The target is UPF0125 protein HN866_01360 from a Gammaproteobacteria bacterium, possibly just one domain of it: MFDILFYYTDSDKIKSIVFKVKEGCTIHDFVLLNNLSVVIPKMNYNNYKIGVFGKIKKPDYIIKENDRLELYSPITIDPKIRRKNIATSR

The starting binder is a 122-residue nanobody: QVQLVESGGGLVQAGGSLRLSCAASGRTSSTTGMGWFRQAPGKERDIVAAINLDTDRTYYADSVKGRFTISRDNAKNTVYLQMNSLKPEDTAVYYCNAVTLNRPTSGFSFSWGQGTQVTVSS

Predicted complex (target, then binder):
Amino acid sequence: MFDILFYYTDSDKIKSIVFKVKEGCTIHDFVLLNNLSVVIPKMNYNNYKIGVFGKIKKPDYIIKENDRLELYSPITIDPKIRRKNIATSR
Amino acid sequence: QVQLVESGGGLVQAGGSLRLSCAASGRTSSTTGMGWFRQAPGKERDIVAAINLDTDRTYYADSVKGRFTISRDNAKNTVYLQMNSLKPEDTAVYYCNAVTLNRPTSGFSFSWGQGTQVTVSS
Repeated sequence: MFDILFYYTDSDKIKSIVFKVKEGCTIHDFVLLNNLSVVIPKMNYNNYKIGVFGKIKKPDYIIKENDRLELYSPITIDPKIRRKNIATSR
Repeated sequence: QVQLVESGGGLVQAGGSLRLSCAASGRTSSTTGMGWFRQAPGKERDIVAAINLDTDRTYYADSVKGRFTISRDNAKNTVYLQMNSLKPEDTAVYYCNAVTLNRPTSGFSFSWGQGTQVTVSS
């Protein structure tokens, strides 16, 4: 089991929270097993995506130690976060 | 959008059993997982049990393994949580959660029920 940083936008500021992740955990598992609404209170009824190092990943992507997870939302994505994520996706 | 209605909560003595139900309605065809979380006063809402609806794989928090069983009835769009050997530490509001997934875009959405109180007296 390892810690993973999850990045999101709150009031135009980039914030992070730590989640615990088992080895072999997919993005699908992560979304199912964690209460993401505590950090993203408007996730209900919204089409959110999860990225790793600036790239949206498929639900079957296996999360690795030292991955940086990122929330992508059409309504709540801060332009600063988007530009930063694009710059670091390489 | 998926709407969730929980039922089956109540007051029970330690060692007793309850069965929670969560009925899903609305646009259920993209639902790819369902589960139960619980929240005791002053604590975070934490995972209890979940089922991957694509594979039927189940998951249980360590504190409930061997005592709780999650199951589903696809004909009724319903998941159940059978709770046996209840302990005072299981006292919480239990929330049903559903995860939907748009596979072409990898976008997902979550729905919560309103919660059902479970109180276990010693």

The site combines a helical stretch of the target, including His28, Val31, Leu32 and Leu33, with a segment running from Tyr45 through a short strand to the loop around Pro59. The nanobody's CDR1 meets His28, its CDR2 rests against Leu32 and Leu33, and its CDR3 covers Val31 while forming backbone hydrogen bonds with Tyr45 and Tyr48. Framework residues add contacts around target Asn35.

Residues are numbered sequentially along each chain, not by an antibody scheme. All structures and binding effects here are computed, and none is measured in a laboratory. Each mutant is built on the best design so far, the incumbent, and compared with it.

## Positions 59, 106, 107 and 111

Changing tyrosine 59 to asparagine, serine 106 to isoleucine, glycine 107 to proline and serine 111 to threonine gives a far poorer predicted binder. No reliable binding arrangement emerges, so there are no new contacts to inspect. The mutant gives up the CDR2 ring that lies against target Leu33, and proline may overconstrain CDR3 near the target's strand, but the causes cannot be separated. The starting design remains the incumbent.

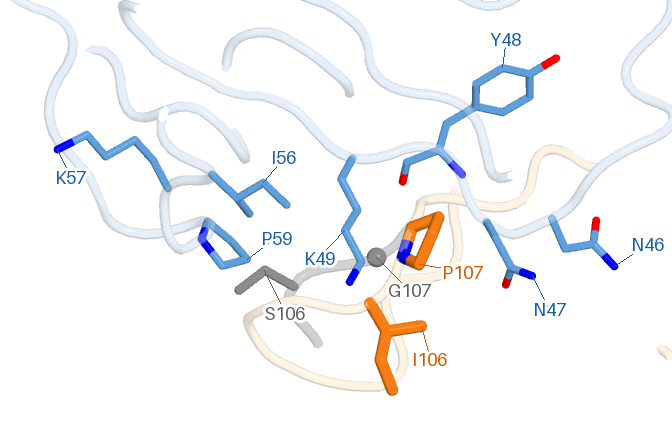
Serine 106 to isoleucine and glycine 107 to proline near target Asn47, Tyr48 and Lys49, with old side chains gray, new ones orange and target residues blue. Throughout, dashed lines are the polar contacts of just the one model drawn; the text goes by what most predictions agree on, which may be fewer bonds.

## Position 110

With phenylalanine 110 to glutamine, the nanobody is predicted to bind more tightly. In CDR3, Phe110 makes nonpolar contact with target Val31 and Leu36. Glutamine gives up Leu36 but keeps the Val31 contact and the backbone hydrogen bond to Tyr45, and it adds hydrogen bonds to Tyr48 and the backbone of Val31. This spot apparently offers polar partners that a phenyl ring cannot use. The mutant becomes the incumbent.

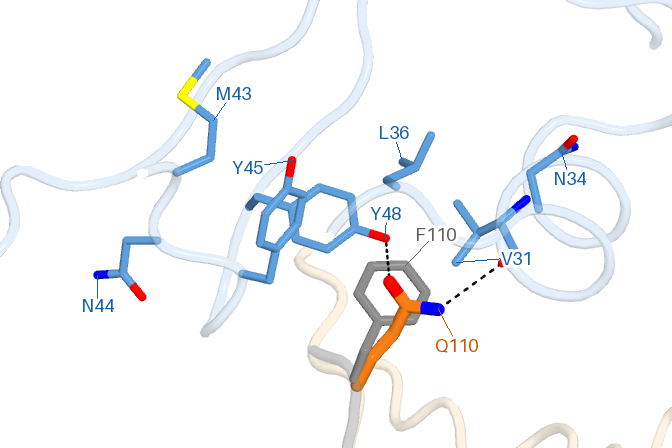
Phenylalanine 110 to glutamine among target Val31, Leu36, Tyr45 and Tyr48.

## Positions 32, 106, 107 and 110

Threonine 32 to serine, serine 106 to tyrosine, glycine 107 to serine and glutamine 110 to threonine together make a better predicted binder. Where Ser106 and Gly107 only graze the target, Tyr106 lies along its Ile56 to Pro59 loop and Ser107 meets Asn47 and Lys49. Thr110 lets go of target Val31 but retains the bonds to Tyr45 and Tyr48.

Ser32 still hydrogen bonds to target His28, now through the backbone as well. In CDR2, Asn52 gains a bond to target Asp29 and Asp54 settles against His28. No one substitution can take the credit, and all four carry forward into the new incumbent.

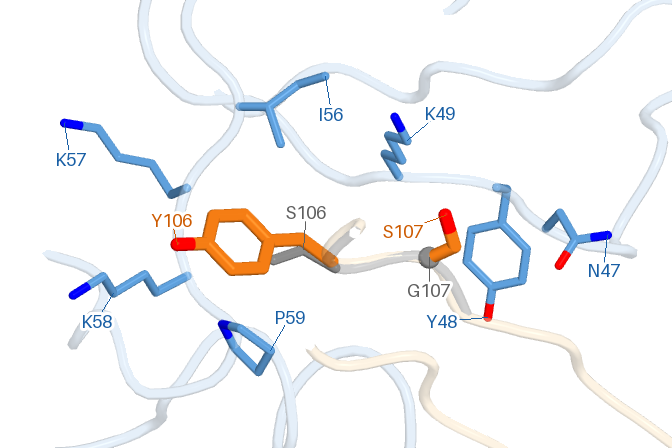
Serine 106 to tyrosine and glycine 107 to serine beside target Asn47, Lys49 and Ile56 through Pro59.

## Positions 97, 101, 108 and 110

This mutant combines asparagine 97 to leucine, leucine 101 to tyrosine, phenylalanine 108 to arginine and threonine 110 to leucine, and it is predicted to bind much more weakly. Phe108 nestles among target Ile27, His28, Val31, Tyr48 and Pro59. Arginine keeps the backbone pairing with the strand but rests only against Tyr48 and Ile50, and its charge probably suits this largely nonpolar hollow poorly.

Leu110 loses the hydrogen bond to target Tyr48, and several binder contacts with His28 and Asp29 disappear. Positions 97 and 101 keep their partners. The incumbent stays.

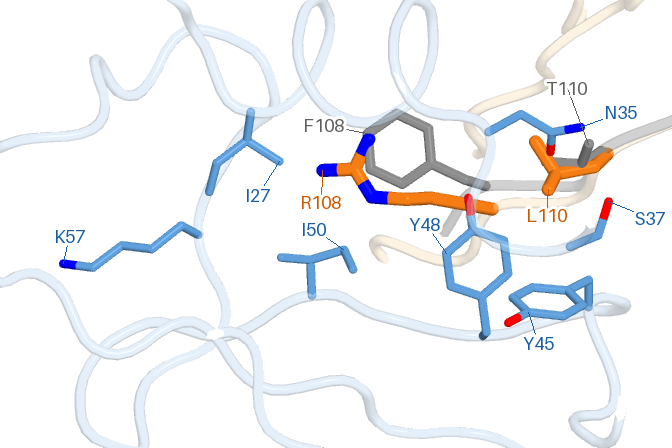
Phenylalanine 108 to arginine and threonine 110 to leucine near target Ile27, Tyr45, Tyr48 and Ile50.

## Position 109

Serine 109 to tryptophan yields a poorer predicted binder and is not kept. The serine hydrogen bonds to the backbone of target Asn47, whereas the indole simply leans on Asn46 and Asn47. Binder Ser107 picks up a bond to Asn47, evidently without making up the difference. A small hydroxyl seems to fit this polar edge better than a bulky ring.

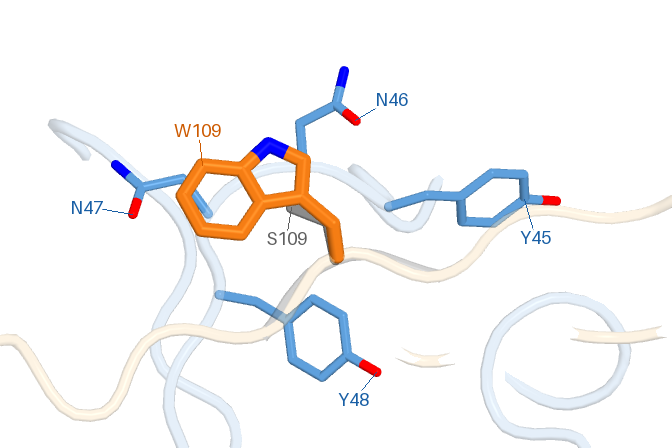
Serine 109 to tryptophan next to target Asn46 and Asn47.

## Position 34, phenylalanine

Predicted binding is essentially unchanged by methionine 34 to phenylalanine. Either side chain at this CDR1 position only brushes target Leu32. Contacts appear elsewhere, including hydrogen bonds from binder Arg45 to target Asn35 and from binder Asp54 to target His28, but they bring no clear benefit. Met34 stays.

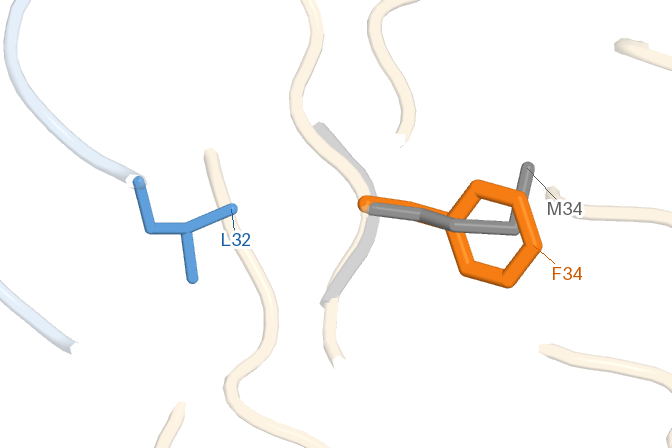
Methionine 34 to phenylalanine, shown with target Leu32.

## Position 34, valine

Methionine 34 to valine gives about as good a predicted binder as the incumbent, which is retained. Contact with target Leu32 remains marginal, suggesting that this side chain contributes little to the interface. Binder Thr110 also loses its bond to target Tyr48 without an evident penalty, a caution against leaning too hard on any one modelled hydrogen bond.

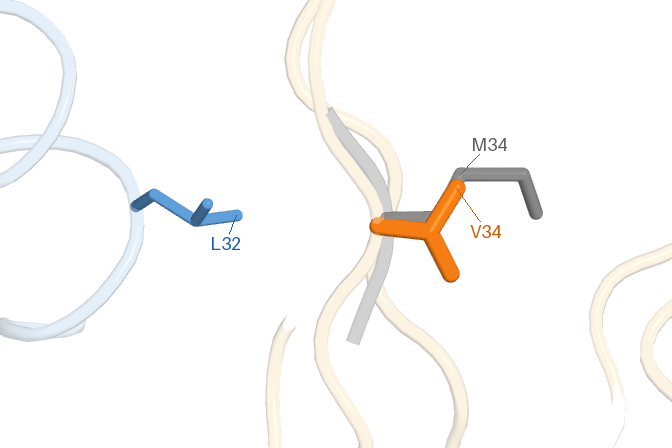
Methionine 34 to valine, shown with target Leu32.

## Position 106

Reverting tyrosine 106 to serine makes no real difference to predicted binding. The ring's broad contact with target Ile56, Lys57, Lys58 and Pro59 dwindles to a glancing one. The earlier four-substitution gain therefore seems not to depend on this tyrosine, however convincing it looks in the model. The incumbent keeps Tyr106.

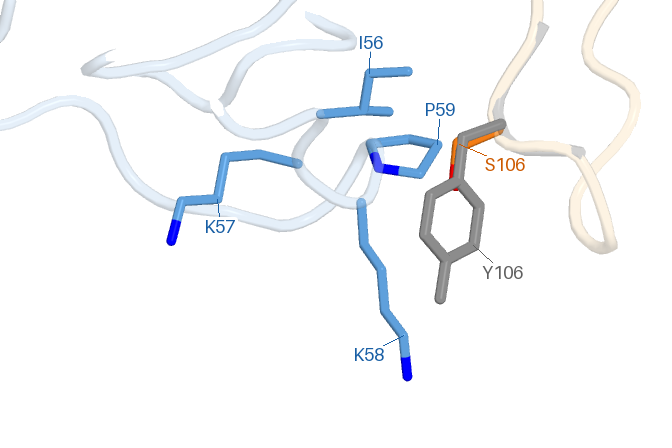
Tyrosine 106 to serine against target Ile56, Lys57, Lys58 and Pro59.

## Positions 33, 54, 59 and 101

The nanobody is predicted to bind far more weakly with glycine 33 to alanine, aspartate 54 to glutamate, tyrosine 59 to glutamine and leucine 101 to tryptophan. Ala33 presses closer to target His28 and Leu32, while Glu54 finds no lasting partner. Gln59 still touches target Leu33 but lacks the tyrosine's hydrogen bond to Asp29, and Trp101 stays on target Pro59.

Binder Asn52 also loses its bond to Asp29, and binder Ser32 its backbone bond to His28. A disturbed polar network on the helix is a plausible cause. None of the substitutions is kept.

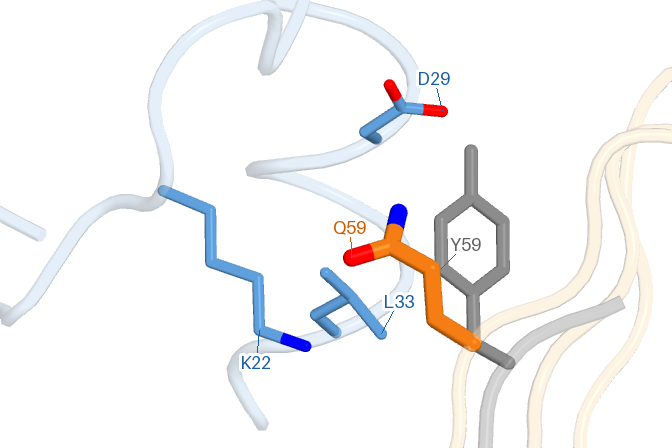
Tyrosine 59 to glutamine near target Lys22, Asp29 and Leu33.

## Positions 32, 52, 101 and 109

Serine 32 to alanine, asparagine 52 to leucine, leucine 101 to phenylalanine and serine 109 to glutamate produce a much poorer predicted binder. Ala32 and Leu52 forfeit their predecessors' hydrogen bonds to target His28 and, for position 52, Asp29. Glu109 swaps the bond to the target Asn47 backbone for contact with Asn46, while Phe101 remains on Pro59. Polar pairing suffers at both parts of the site, which may explain the drop. The incumbent is unchanged.

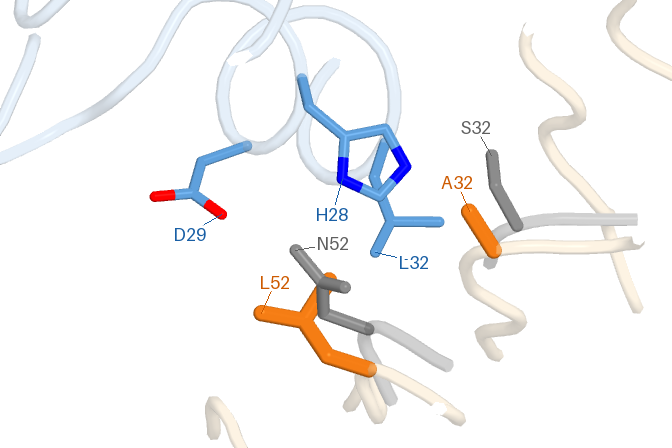
Asparagine 52 to leucine and serine 32 to alanine around target His28, Asp29 and Leu32.

## Position 54

On its own, aspartate 54 to glutamate is predicted to bind about as tightly as the incumbent and does not replace it. The longer side chain largely slips off target His28. Binder Ser32 loses its backbone bond to His28 and binder Asn52 its bond to Asp29, while binder Arg103 gains a possibly compensating salt bridge with target Asp60. Neither Glu54 nor those lost bonds, then, seem sufficient to explain the large drop in the earlier mutant that shares them.

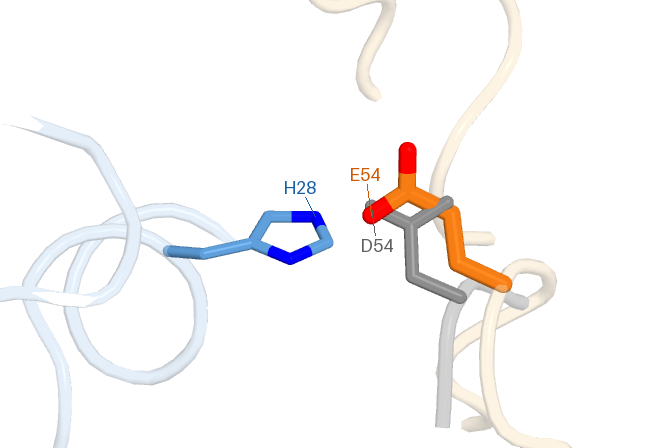
Aspartate 54 to glutamate beside target His28.

## Positions 32, 99, 101 and 107

Together, serine 32 to glutamate, valine 99 to proline, leucine 101 to aspartate and serine 107 to valine make a far poorer predicted binder, which is dropped. The model cannot place it dependably on the target. In the incumbent, Val99 covers target Val31 and Leu32, and Leu101 sits on Pro59. Proline could distort CDR3, and aspartate puts a charge at a nonpolar contact, though both explanations are conjecture.

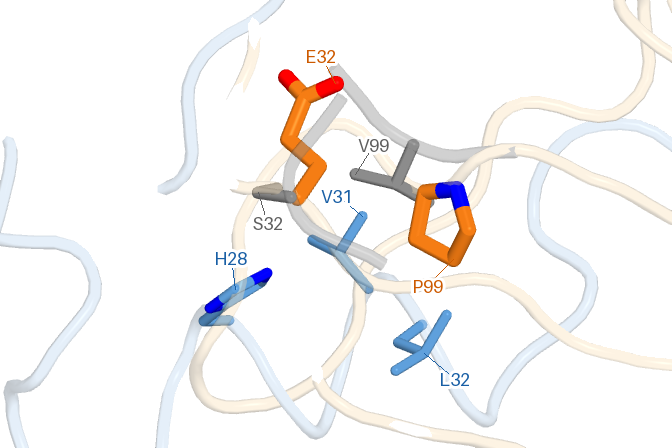
Serine 32 to glutamate and valine 99 to proline, laid onto the incumbent's pose near target His28, Val31 and Leu32.

## Positions 32, 97, 108 and 110

With serine 32 to arginine, asparagine 97 to aspartate, phenylalanine 108 to leucine and threonine 110 to proline, binding is predicted to be much weaker. The complex is too uncertain for its contacts to be read. Leucine offers less surface for the hollow that Phe108 fills, and proline has no amide hydrogen, which could disrupt backbone pairing with target Tyr45. Arg32 may also crowd target His28. The incumbent stands.

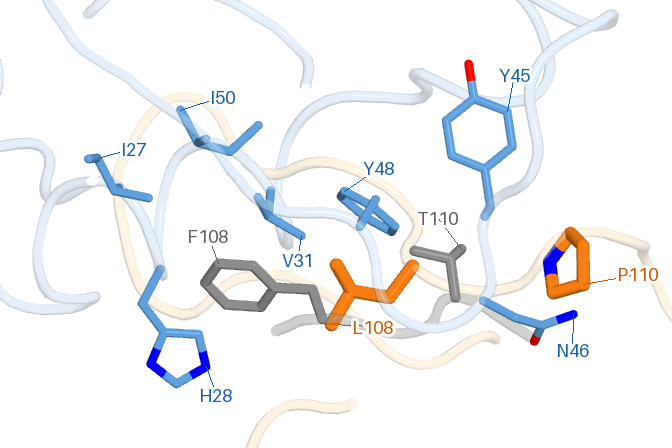
Phenylalanine 108 to leucine and threonine 110 to proline, laid onto the incumbent's pose near target Ile27, Val31, Tyr45 and Tyr48.

## Position 32

Serine 32 to alanine alone leaves predicted binding about level. The side-chain hydrogen bond to target His28 goes, the backbone one survives, and binder Asp54 gains its own bond to the histidine. The hydroxyl looks dispensable, so its loss alone is unlikely to explain the earlier weak mutant containing Ala32. Ser32 is retained.

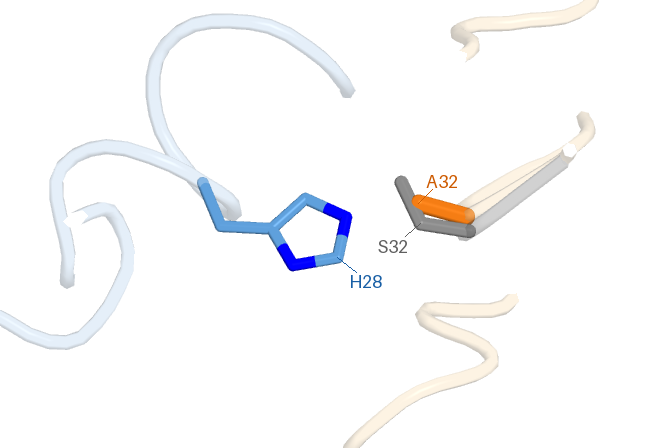
Serine 32 to alanine next to target His28.

## Position 57

Arginine 57 to lysine is neither a better nor a poorer predicted binder by any clear margin. This CDR2 arginine has no consistent target partner, and lysine only skims target Asp29, so a swap that preserves charge presumably matters little. Elsewhere, binder Asn97 gains a hydrogen bond to target Asn35 and binder Asp54 loses contact with His28. Arg57 stays.

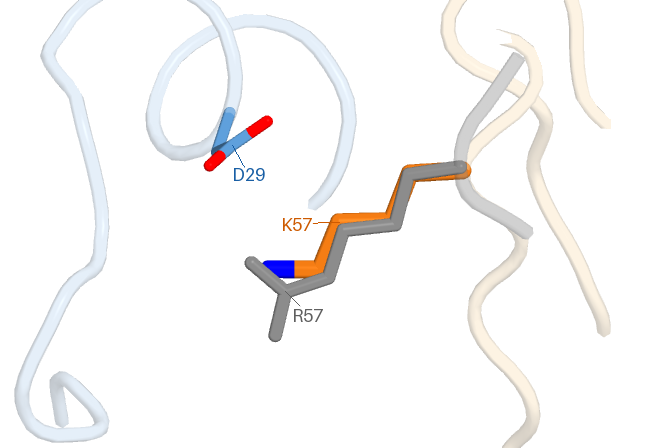
Arginine 57 to lysine near target Asp29.

## Positions 33, 99, 109 and 110

Glycine 33 to isoleucine, valine 99 to leucine, serine 109 to asparagine and threonine 110 to serine result in a much poorer predicted binder. No trustworthy complex emerges. The larger residues at 33 and 99 may crowd the target's helix around Leu32, and the other substitutions could disturb bonds to its Asn47 and Tyr48, but no contacts are available to confirm either idea. The incumbent holds.

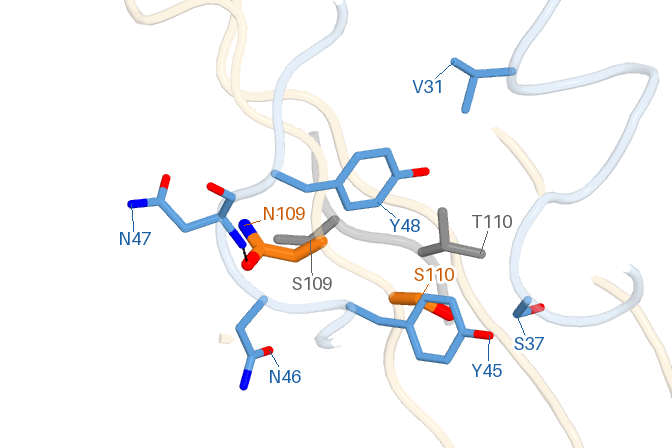
Serine 109 to asparagine and threonine 110 to serine alongside target Tyr45 through Tyr48.

## Positions 59, 106, 109 and 110

A mutant carrying tyrosine 59 to serine, tyrosine 106 to leucine, serine 109 to valine and threonine 110 to phenylalanine is predicted to bind far more weakly, and it shifts on the target. Ser59 trades the bond to target Asp29 for one to the Leu33 backbone, while Leu106 keeps most of the loop contact. Val109 loses the bond to target Asn47. Phe110 rests against target Val31, Ile40 and Tyr48, with a backbone bond to Asn46 replacing the bonds to Tyr45 and Tyr48. This fits the earlier preference for a polar residue at 110, without isolating it. The mutant is not kept.

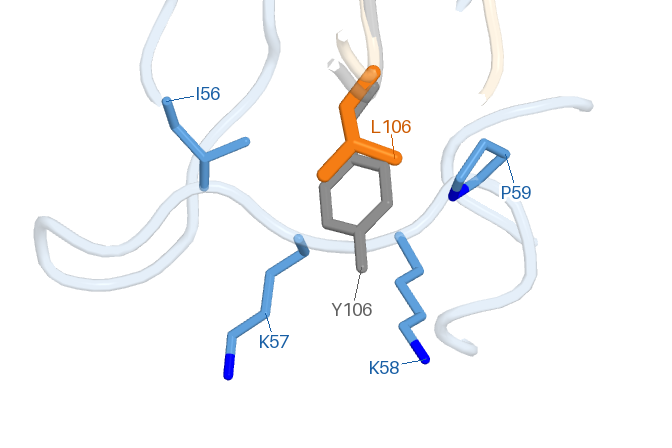
Tyrosine 106 to leucine against target Ile56 through Pro59.

## The resulting design

The best design overall is the incumbent established by the third mutant: QVQLVESGGGLVQAGGSLRLSCAASGRTSSTSGMGWFRQAPGKERDIVAAINLDTDRTYYADSVKGRFTISRDNAKNTVYLQMNSLKPEDTAVYYCNAVTLNRPTYSFSTSWGQGTQVTVSS

It differs from the start by threonine 32 to serine, serine 106 to tyrosine, glycine 107 to serine and phenylalanine 110 to threonine. It is a far better predicted binder, with a confidently modelled interface.

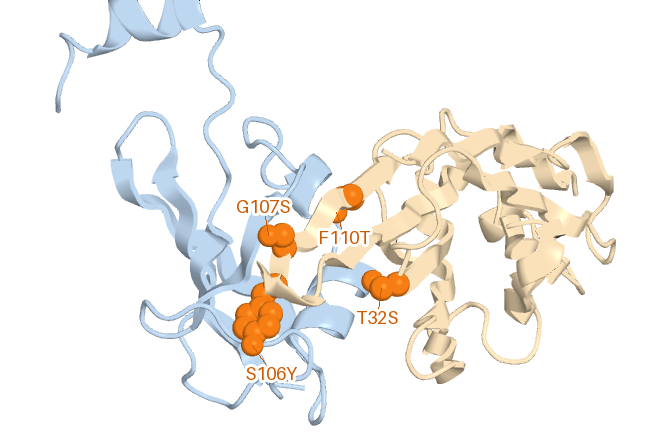
The whole final complex, with the target pale blue, the binder pale orange and side chains that differ from the start as orange spheres.

The predictions favor a CDR3 whose backbone pairs with target Tyr45, Asn47 and Tyr48. The clearest side-chain evidence supports a polar residue at binder position 110, such as glutamine or threonine, and serine over tryptophan at 109. Ser107 belongs to an improving combination but is never tested alone.

Contacts and combined mutants suggest keeping the aromatic Phe108 in its hollow, compact nonpolar Val99 and Leu101 against target Val31, Leu32 and Pro59, and the hydrogen-bonding Asn52 and Tyr59 facing target His28 and Asp29. Binder positions 32, 34, 54, 57 and 106 tolerate the single substitutions tried, with no clear gain.

The predictions argue against a bulky ring at 109 or a return to phenylalanine at 110. More tentatively, they disfavor prolines in the contacting stretch of CDR3, charges at 101 or 108, and large side chains at 32 or 33 beside the target's helix.